Target, an ADF-H domain-containing protein from a flowering plant: MAMAFKMATEGMRVKQECLSSFMEMKWKKASRYVVFKIDEKSREVMVDKVGRPGDGYEGLAASLPLDDCRYAVFDFDFVTVDNCQKSKIFFITWSPTASRIRSKMLYATSKQGLRRLLEGIHYEVQATDAAEMGFDVIKERAK

Starting nanobody, numbered sequentially along the chain: QVQLQESGGGLVQPGGSLRLSCAASGTIVSENVMGWYRQAPGKERELVASILTSGTLLYAESVEGRFTISRDNVKNTLYLQMNSLKPEDTAMYYCRDFMTMSWGQGTQVTVSS

Predicted structure:
């Protein structure tokens, strides 16, 4: 019991699938993004959606509800000025204005439990609408 | 509390083989994301191999084809079979339960001609 709550000390337990899906994205390039959600009844952070390899930024943006919070990880690929392929992984906290205050508080207090399991995150972004996580914002942060 | 005990390291010639073991208590190897890291002198600890809850196996590019991660659910033990060992595989090897922040003591692998 004590060990199970150690990873959820910030209010929520994190399901193993969250870590597994992230590692498949990072190591196997199985997806360009993973979306996570909190199930309030079970008090768990779980996978909401895993993107397909051809389902990049636009697919991620379409996966985020306008009236509820989510977390997401996104693998942003780009080419440097010396023509090298690079990858930067973003952790996104999605907290839209129309989401419930209880949901916003729950996601804010539960973030650390998930975040500390995800090795190799380069940047963190908090967004309340699509513009705050738009491609230009992502690209500017990755520079 | 999670306890991990690594064993099976040693001195071996290039091309040789070793099998590392990680006896676990306080966690269930078959239900958790588990893996092996290594740390060579002067380098950062790096992931070598992992087994995910889906059964997917991940390997660092430098060891793929030579190392095999596996587990024994009855003994609650994680293994790393290391074949075709090279001098650059020399490192301290660590077992990890990815849901915890704790590490074992490690087991030394030394490959020298």
């Amino acid at each position: 019991m004590a060990m199970a709550f150690k990873m959820a000390t910030e209010g929520m337990r994190v399901k193993q699938e969250c870590l597994s899906s992230f590692m498949e994205m990072k190591w196997k390039k199985a997806s360009r993004y993973v979306v996570f959600k909190i199930d309030e009844k079970s008090r768990e952070v779980m996978v909401d959606k895993v993107g397909r390899p051809g389902d990049g930024y636009e697919g991620l943006a379409a996966s985020l509800p306008l009236d509820d919070c989510r977390y997401a990880v996104f693998d942003f690929d780009f080419v440097t000025v010396d023509n090298c392929q690079k990858s930067k992984i973003f952790f996104i906290t999605w907290s839209p204005t129309a989401s419930r205050i209880r949901s916003k508080m729950l996601y804010a207090t539960s973030k650390q439990g998930l975040r500390r399991l995800l090795e190799g995150i380069h940047y963190e972004v908090q967004a309340t609408d699509a513009a705050e996580m738009g491609f230009d914002v992502i690209k500017e942060r990755a520079k | 509390q999670v306890q991990l005990q690594e064993s099976g390291g040693g001195l071996v010639q290039p091309g040789g083989s070793l099998r590392l073991s990680c006896a676990a208590s306080g966690t269930i190897v078959s239900e958790n994301v588990m893996g092996w890291y290594r740390q060579a002198p002067g380098k950062e600890r790096e992931l070598v191999a992992s087994i995910l809850t889906s059964g997917t196996l991940l390997y660092a590019e430098s060891v793929e084809g030579r190392f095999t991660i596996s587990r024994d659910n009855v003994k609650n033990t994680l293994y790393l079979q290391m074949n075709s060992l090279k001098p650059e595989d020399t490192a301290m090897y660590y077992c990890r339960d990815f849901m915890t922040m704790s590490w074992g003591q490690g087991t030394q692998v030394t490959v020298s001609s």

The site centred on a helical face of the target bearing Q16, L19, S20, M23, E24, W27 and K28, with helical R116 and L117 and loop residues V14, K15 and E119 alongside. All structures were predicted, and all binding outcomes were computed from them rather than measured. Each design mutated the best so far, called the incumbent.

## Design 1: F98L

F98, in the binder's CDR3, rested against target L19 and M23. The predicted affinity with F98L exceeded that of the starting design. Leucine kept only the M23 contact, so a smaller hydrophobic group may have fitted more comfortably. This became the incumbent.

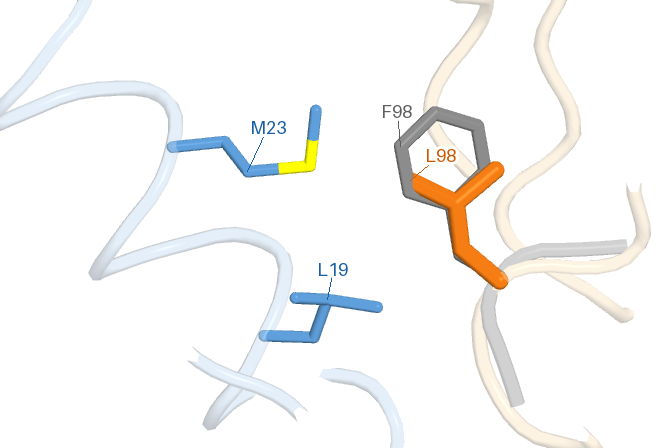
F98L beside target L19 and M23, with the old side chain gray, the new one orange and target residues blue. Each close-up shows one of several predicted models, with close polar atoms joined by dashes; the text counts only contacts that most of the models share.

## Design 2: S50R+R96Y

In the binder, S50 of CDR2 grazed target M23, and R96 of CDR3 formed a salt bridge with target E119. The variant's modelled binding fell far below the incumbent's, with no reliable pose. Losing the charge pair or crowding M23 with arginine could each explain this.

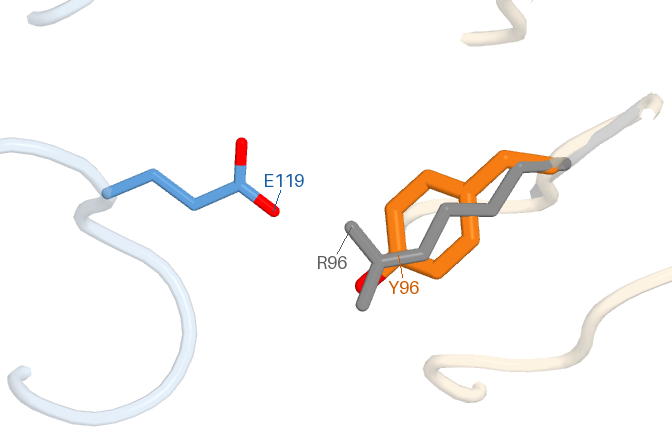
R96Y near target E119, overlaid on the earlier pose.

## Design 3: N32R+T53N

N32 in CDR1 hydrogen-bonded to target Q16, and T53 in CDR2 also lay against Q16. Together, the mutations greatly helped predicted binding and were kept. Both new side chains only brushed the target, while binder A60 gained contact with target W27 and binder M101 left target L117. These contacts did not explain the gain.

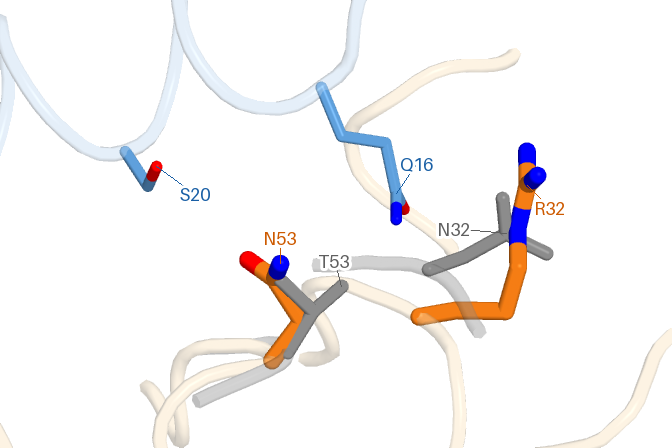
N32R+T53N near target Q16 and S20.

## Design 4: R32G

Binder R32 made only glancing contact with target Q16. The model suggested that R32G severely hindered recognition. Binder N53 and M101 picked up contacts, but neighbouring V33 lost its backbone hydrogen bond to Q16. Glycine may have loosened CDR1, so the incumbent's arginine mattered more than its contacts implied.

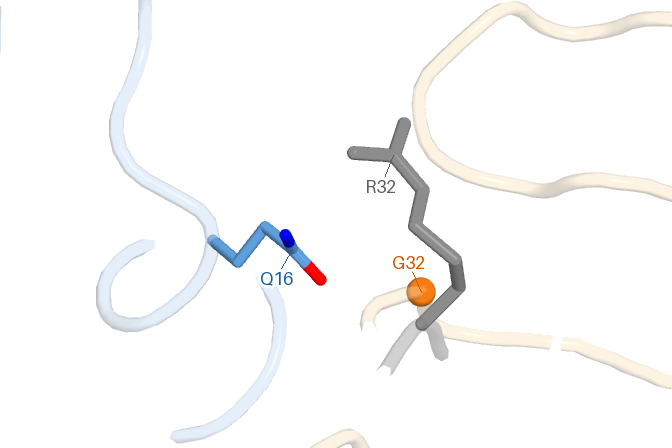
R32G beside target Q16.

## Design 5: L57V+Y59M

In CDR2, the backbone of L57 hydrogen-bonded to target K28, and Y59 skimmed target W27. The variant was predicted to roughly preserve affinity, and the incumbent stayed. Both contacts persisted, as seems reasonable for a backbone bond and a peripheral side chain.

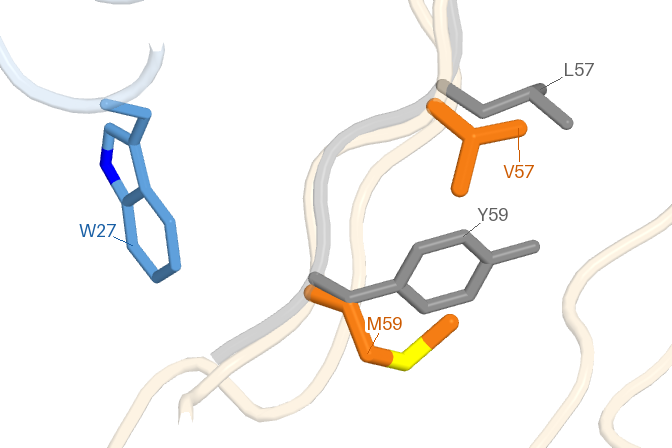
L57V+Y59M near target W27.

## Design 6: V33A+T56S

V33 in CDR1 bonded to target Q16 through its backbone and leaned on L19, while T56 in CDR2 grazed target E24 and K28. The pair was expected to impair binding badly, and gave no dependable pose. Alanine may have left L19 poorly covered, though T56S could have contributed.

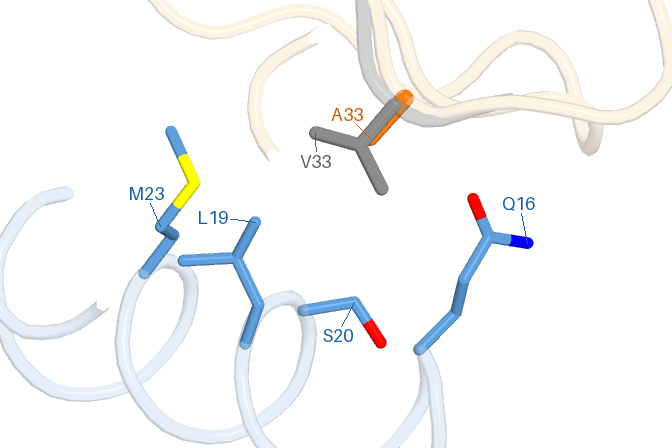
V33A overlaid on the earlier pose, near target Q16, L19, S20 and M23.

## Design 7: R32N+L98F

Binder R32 brushed target Q16, and binder L98 lay against target M23. With both reverted, predicted affinity trailed the incumbent's by a wide margin. N32 regained its hydrogen bond to Q16 and F98 its contact with target L19, but binder L57 lost its bond to target K28. Only T53N remained from earlier designs, so it evidently could not sustain the gains alone.

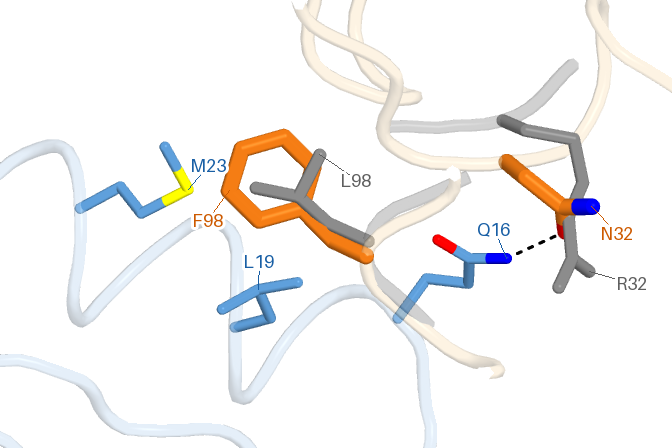
R32N+L98F near target Q16, L19 and M23.

## Design 8: V33Q

Binder V33 combined a backbone bond to target Q16 with side-chain contact to L19. The V33Q variant greatly underperformed the incumbent in predicted binding, and could not be placed with confidence. This single mutation suggested that a polar amide was ill suited to the hydrophobic surface around L19.

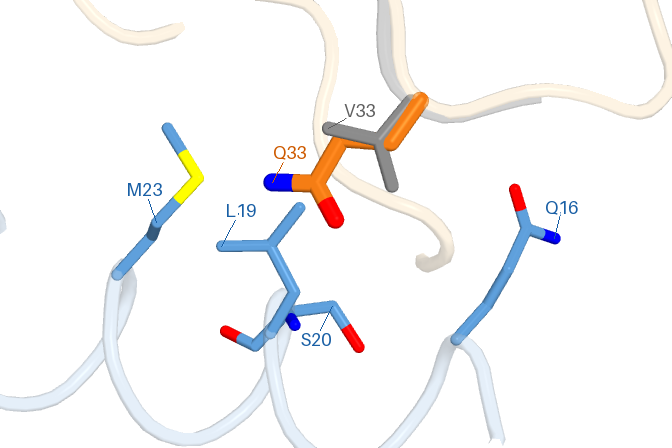
V33Q overlaid on the earlier pose, near target Q16, L19, S20 and M23.

## Design 9: R32K+V33I

Binder R32 sat at the edge of target Q16, while V33 engaged Q16 and L19. These mutations helped modelled binding and made a new incumbent. K32 still only skimmed Q16, and I33 lost the backbone bond but nestled against target Q16, L19 and S20. Its extra carbon plausibly filled the space better, although lysine's share was unknown.

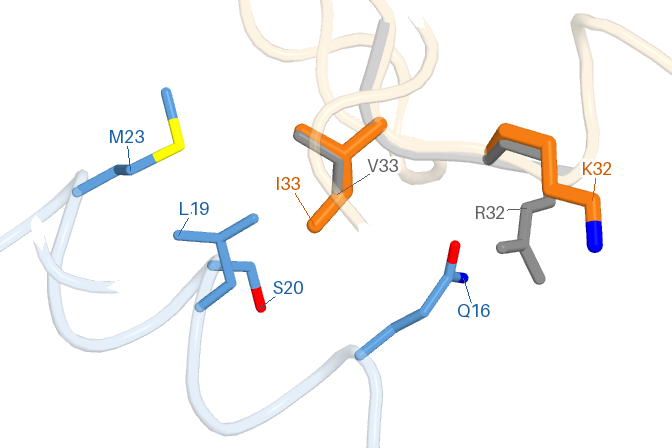
R32K+V33I near target Q16, L19, S20 and M23.

## Design 10: L52F+L58I

In CDR2, L52 covered target S20, M23 and E24, and L58 covered target M23, W27 and K28. The model suggested that the pair enhanced recognition, so both were carried forward. F52 kept leucine's partners, I58 withdrew from M23, and binder N53 gained a hydrogen bond to target Q16. A broader ring and a more compact neighbour may have shared the helix surface better.

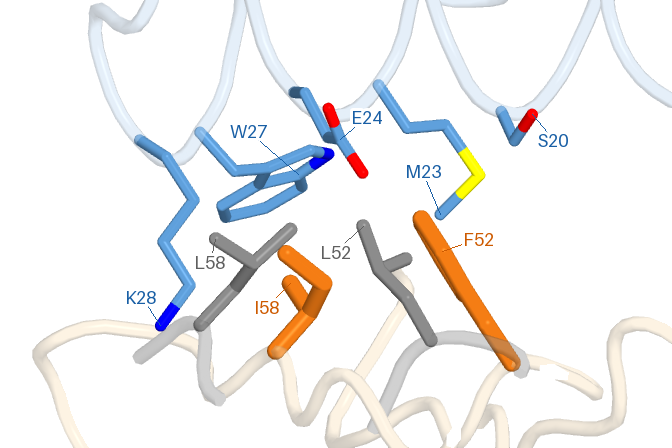
L52F+L58I against target S20, M23, E24, W27 and K28.

## Design 11: E31Q+I58F

E31 in CDR1 made a backbone hydrogen bond to target Q16, and binder I58 lay against target W27 and K28. The variant was predicted to lower affinity and was set aside. Q31 kept the bond, while F58 spread onto target M23 and E24, and binder F52 lost contact with E24. The rings may have competed for space, though the lost charge could also have mattered.

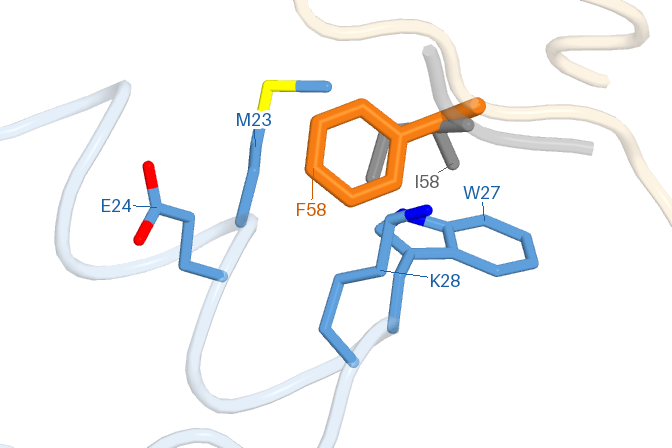
I58F against target M23, E24, W27 and K28.

## Design 12: K32T+I33R

Binder K32 grazed target Q16, and I33 fitted against Q16, L19 and S20. The mutations were expected to weaken binding sharply, with no trustworthy pose. A long, charged arginine probably suited the L19 patch poorly, but shortening residue 32 may also have hurt.

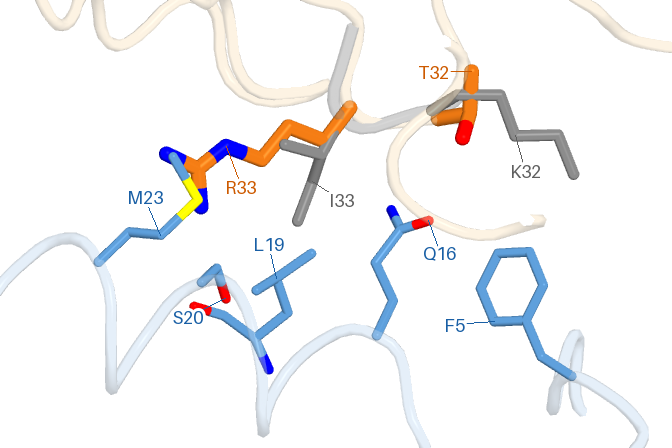
K32T+I33R overlaid on the earlier pose, near target F5, Q16, L19, S20 and M23.

## Design 13: F52D+L57W

Binder F52 spanned target S20, M23 and E24, and the L57 backbone held target K28. Computed affinity fell far short of the incumbent's, and the pose was unresolved. Aspartate would remove hydrophobic cover from M23 and put negative charge near E24, although the bulky tryptophan was another possible cause.

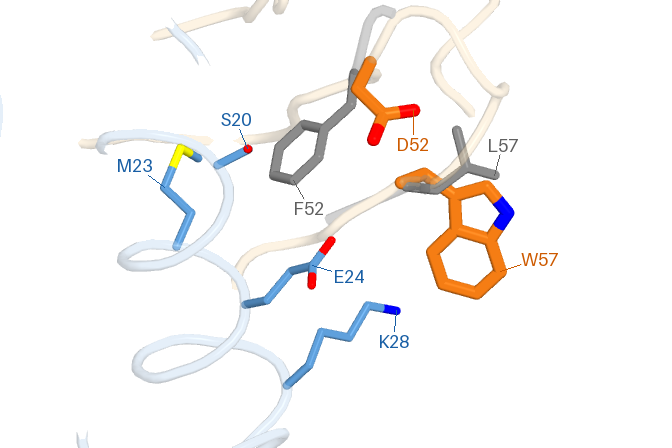
F52D+L57W overlaid on the earlier pose, near target S20, M23, E24 and K28.

## Design 14: I33G+L98V

Binder I33 contacted target Q16, L19 and S20, and binder L98 contacted target M23. The variant's predicted binding was far poorer than the incumbent's, and no convincing pose emerged. Shrinking both side chains likely hollowed out the hydrophobic centre of the interface.

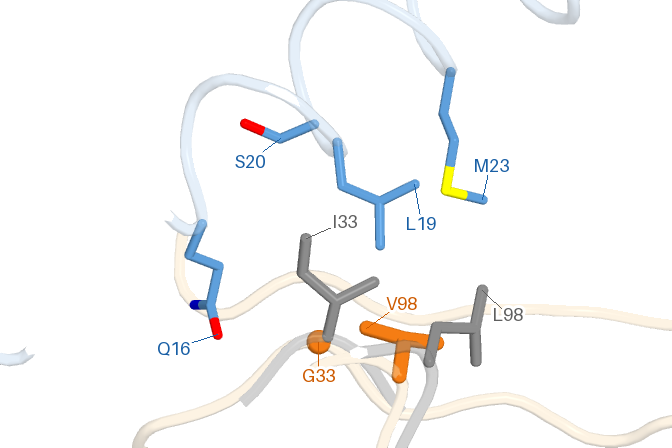
I33G+L98V overlaid on the earlier pose, near target Q16, L19, S20 and M23.

## Design 15: F52V+I58F

Binder F52 lay over target S20, M23 and E24, with I58 alongside on target W27 and K28. The changes hurt modelled binding severely. V52 merely brushed S20, and binder N53 lost its bond to target Q16. F58 reached M23 and E24, but apparently could not replace a large side chain at 52.

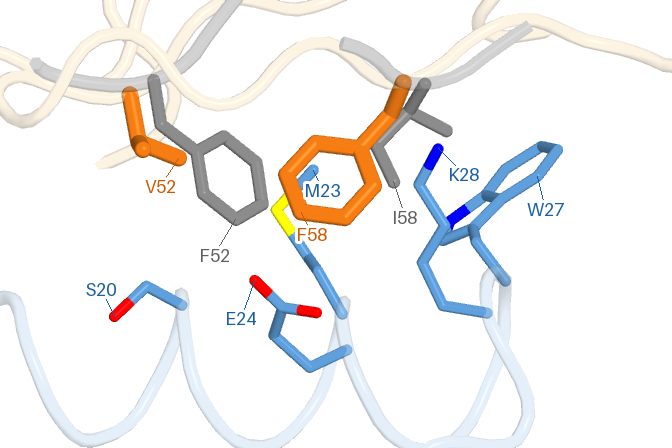
F52V+I58F near target S20, M23, E24, W27 and K28.

## Design 16: T56R+I58F

Binder T56 skimmed target E24 and K28, while I58 rested on target W27 and K28. The model suggested that the pair strongly hindered recognition. R56 formed a salt bridge with E24, which F58 also touched, but binder L57 lost its backbone bond to K28. The added bulk may have shifted CDR2 at a cost the charge pair could not repay.

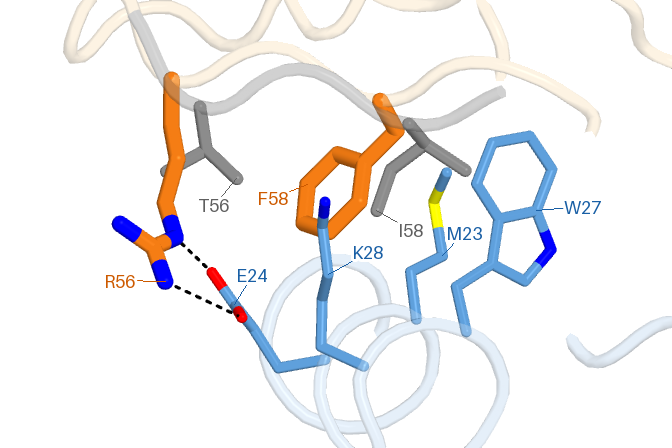
T56R+I58F near target M23, E24, W27 and K28.

## The resulting nanobody

Design 10 was the best overall. It carried N32K, V33I, L52F, T53N, L58I and F98L, and was predicted to bind far better than the start, with a confidently modelled interface.

Its sequence: QVQLQESGGGLVQPGGSLRLSCAASGTIVSEKIMGWYRQAPGKERELVASIFNSGTLIYAESVEGRFTISRDNVKNTLYLQMNSLKPEDTAMYYCRDLMTMSWGQGTQVTVSS

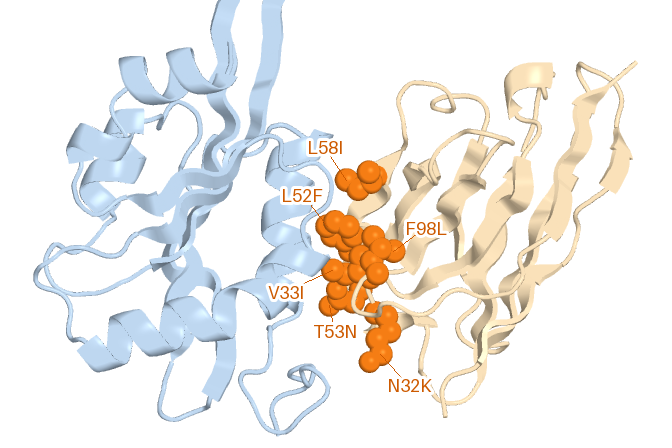
The whole final complex, with the target pale blue, the binder pale orange and side chains that differ from the start as orange spheres.

The predictions favored well-fitted hydrophobic side chains along the target helix: isoleucine at binder position 33 against L19, phenylalanine at 52 and leucine at 98 against M23, and isoleucine at 58 against W27 and K28. They also favored a long, basic residue at 32, despite its slight contact.

Around this core, binder E31 and N53 hydrogen-bonded to target Q16, the L57 backbone held target K28, and binder Y37 and R96 engaged target E119. Binder L47, M99 and M101 added contacts with target W27, L117 and R116, respectively. None of these supporting interactions was tested alone.

The predictions argued against glycine at 32 and glutamine at 33. Less certainly, since the mutations came in pairs, they disfavored tiny or charged residues at 33, small or acidic ones at 52, phenylalanine at 58 and replacing R96. Fit appeared to matter more than extra contacts.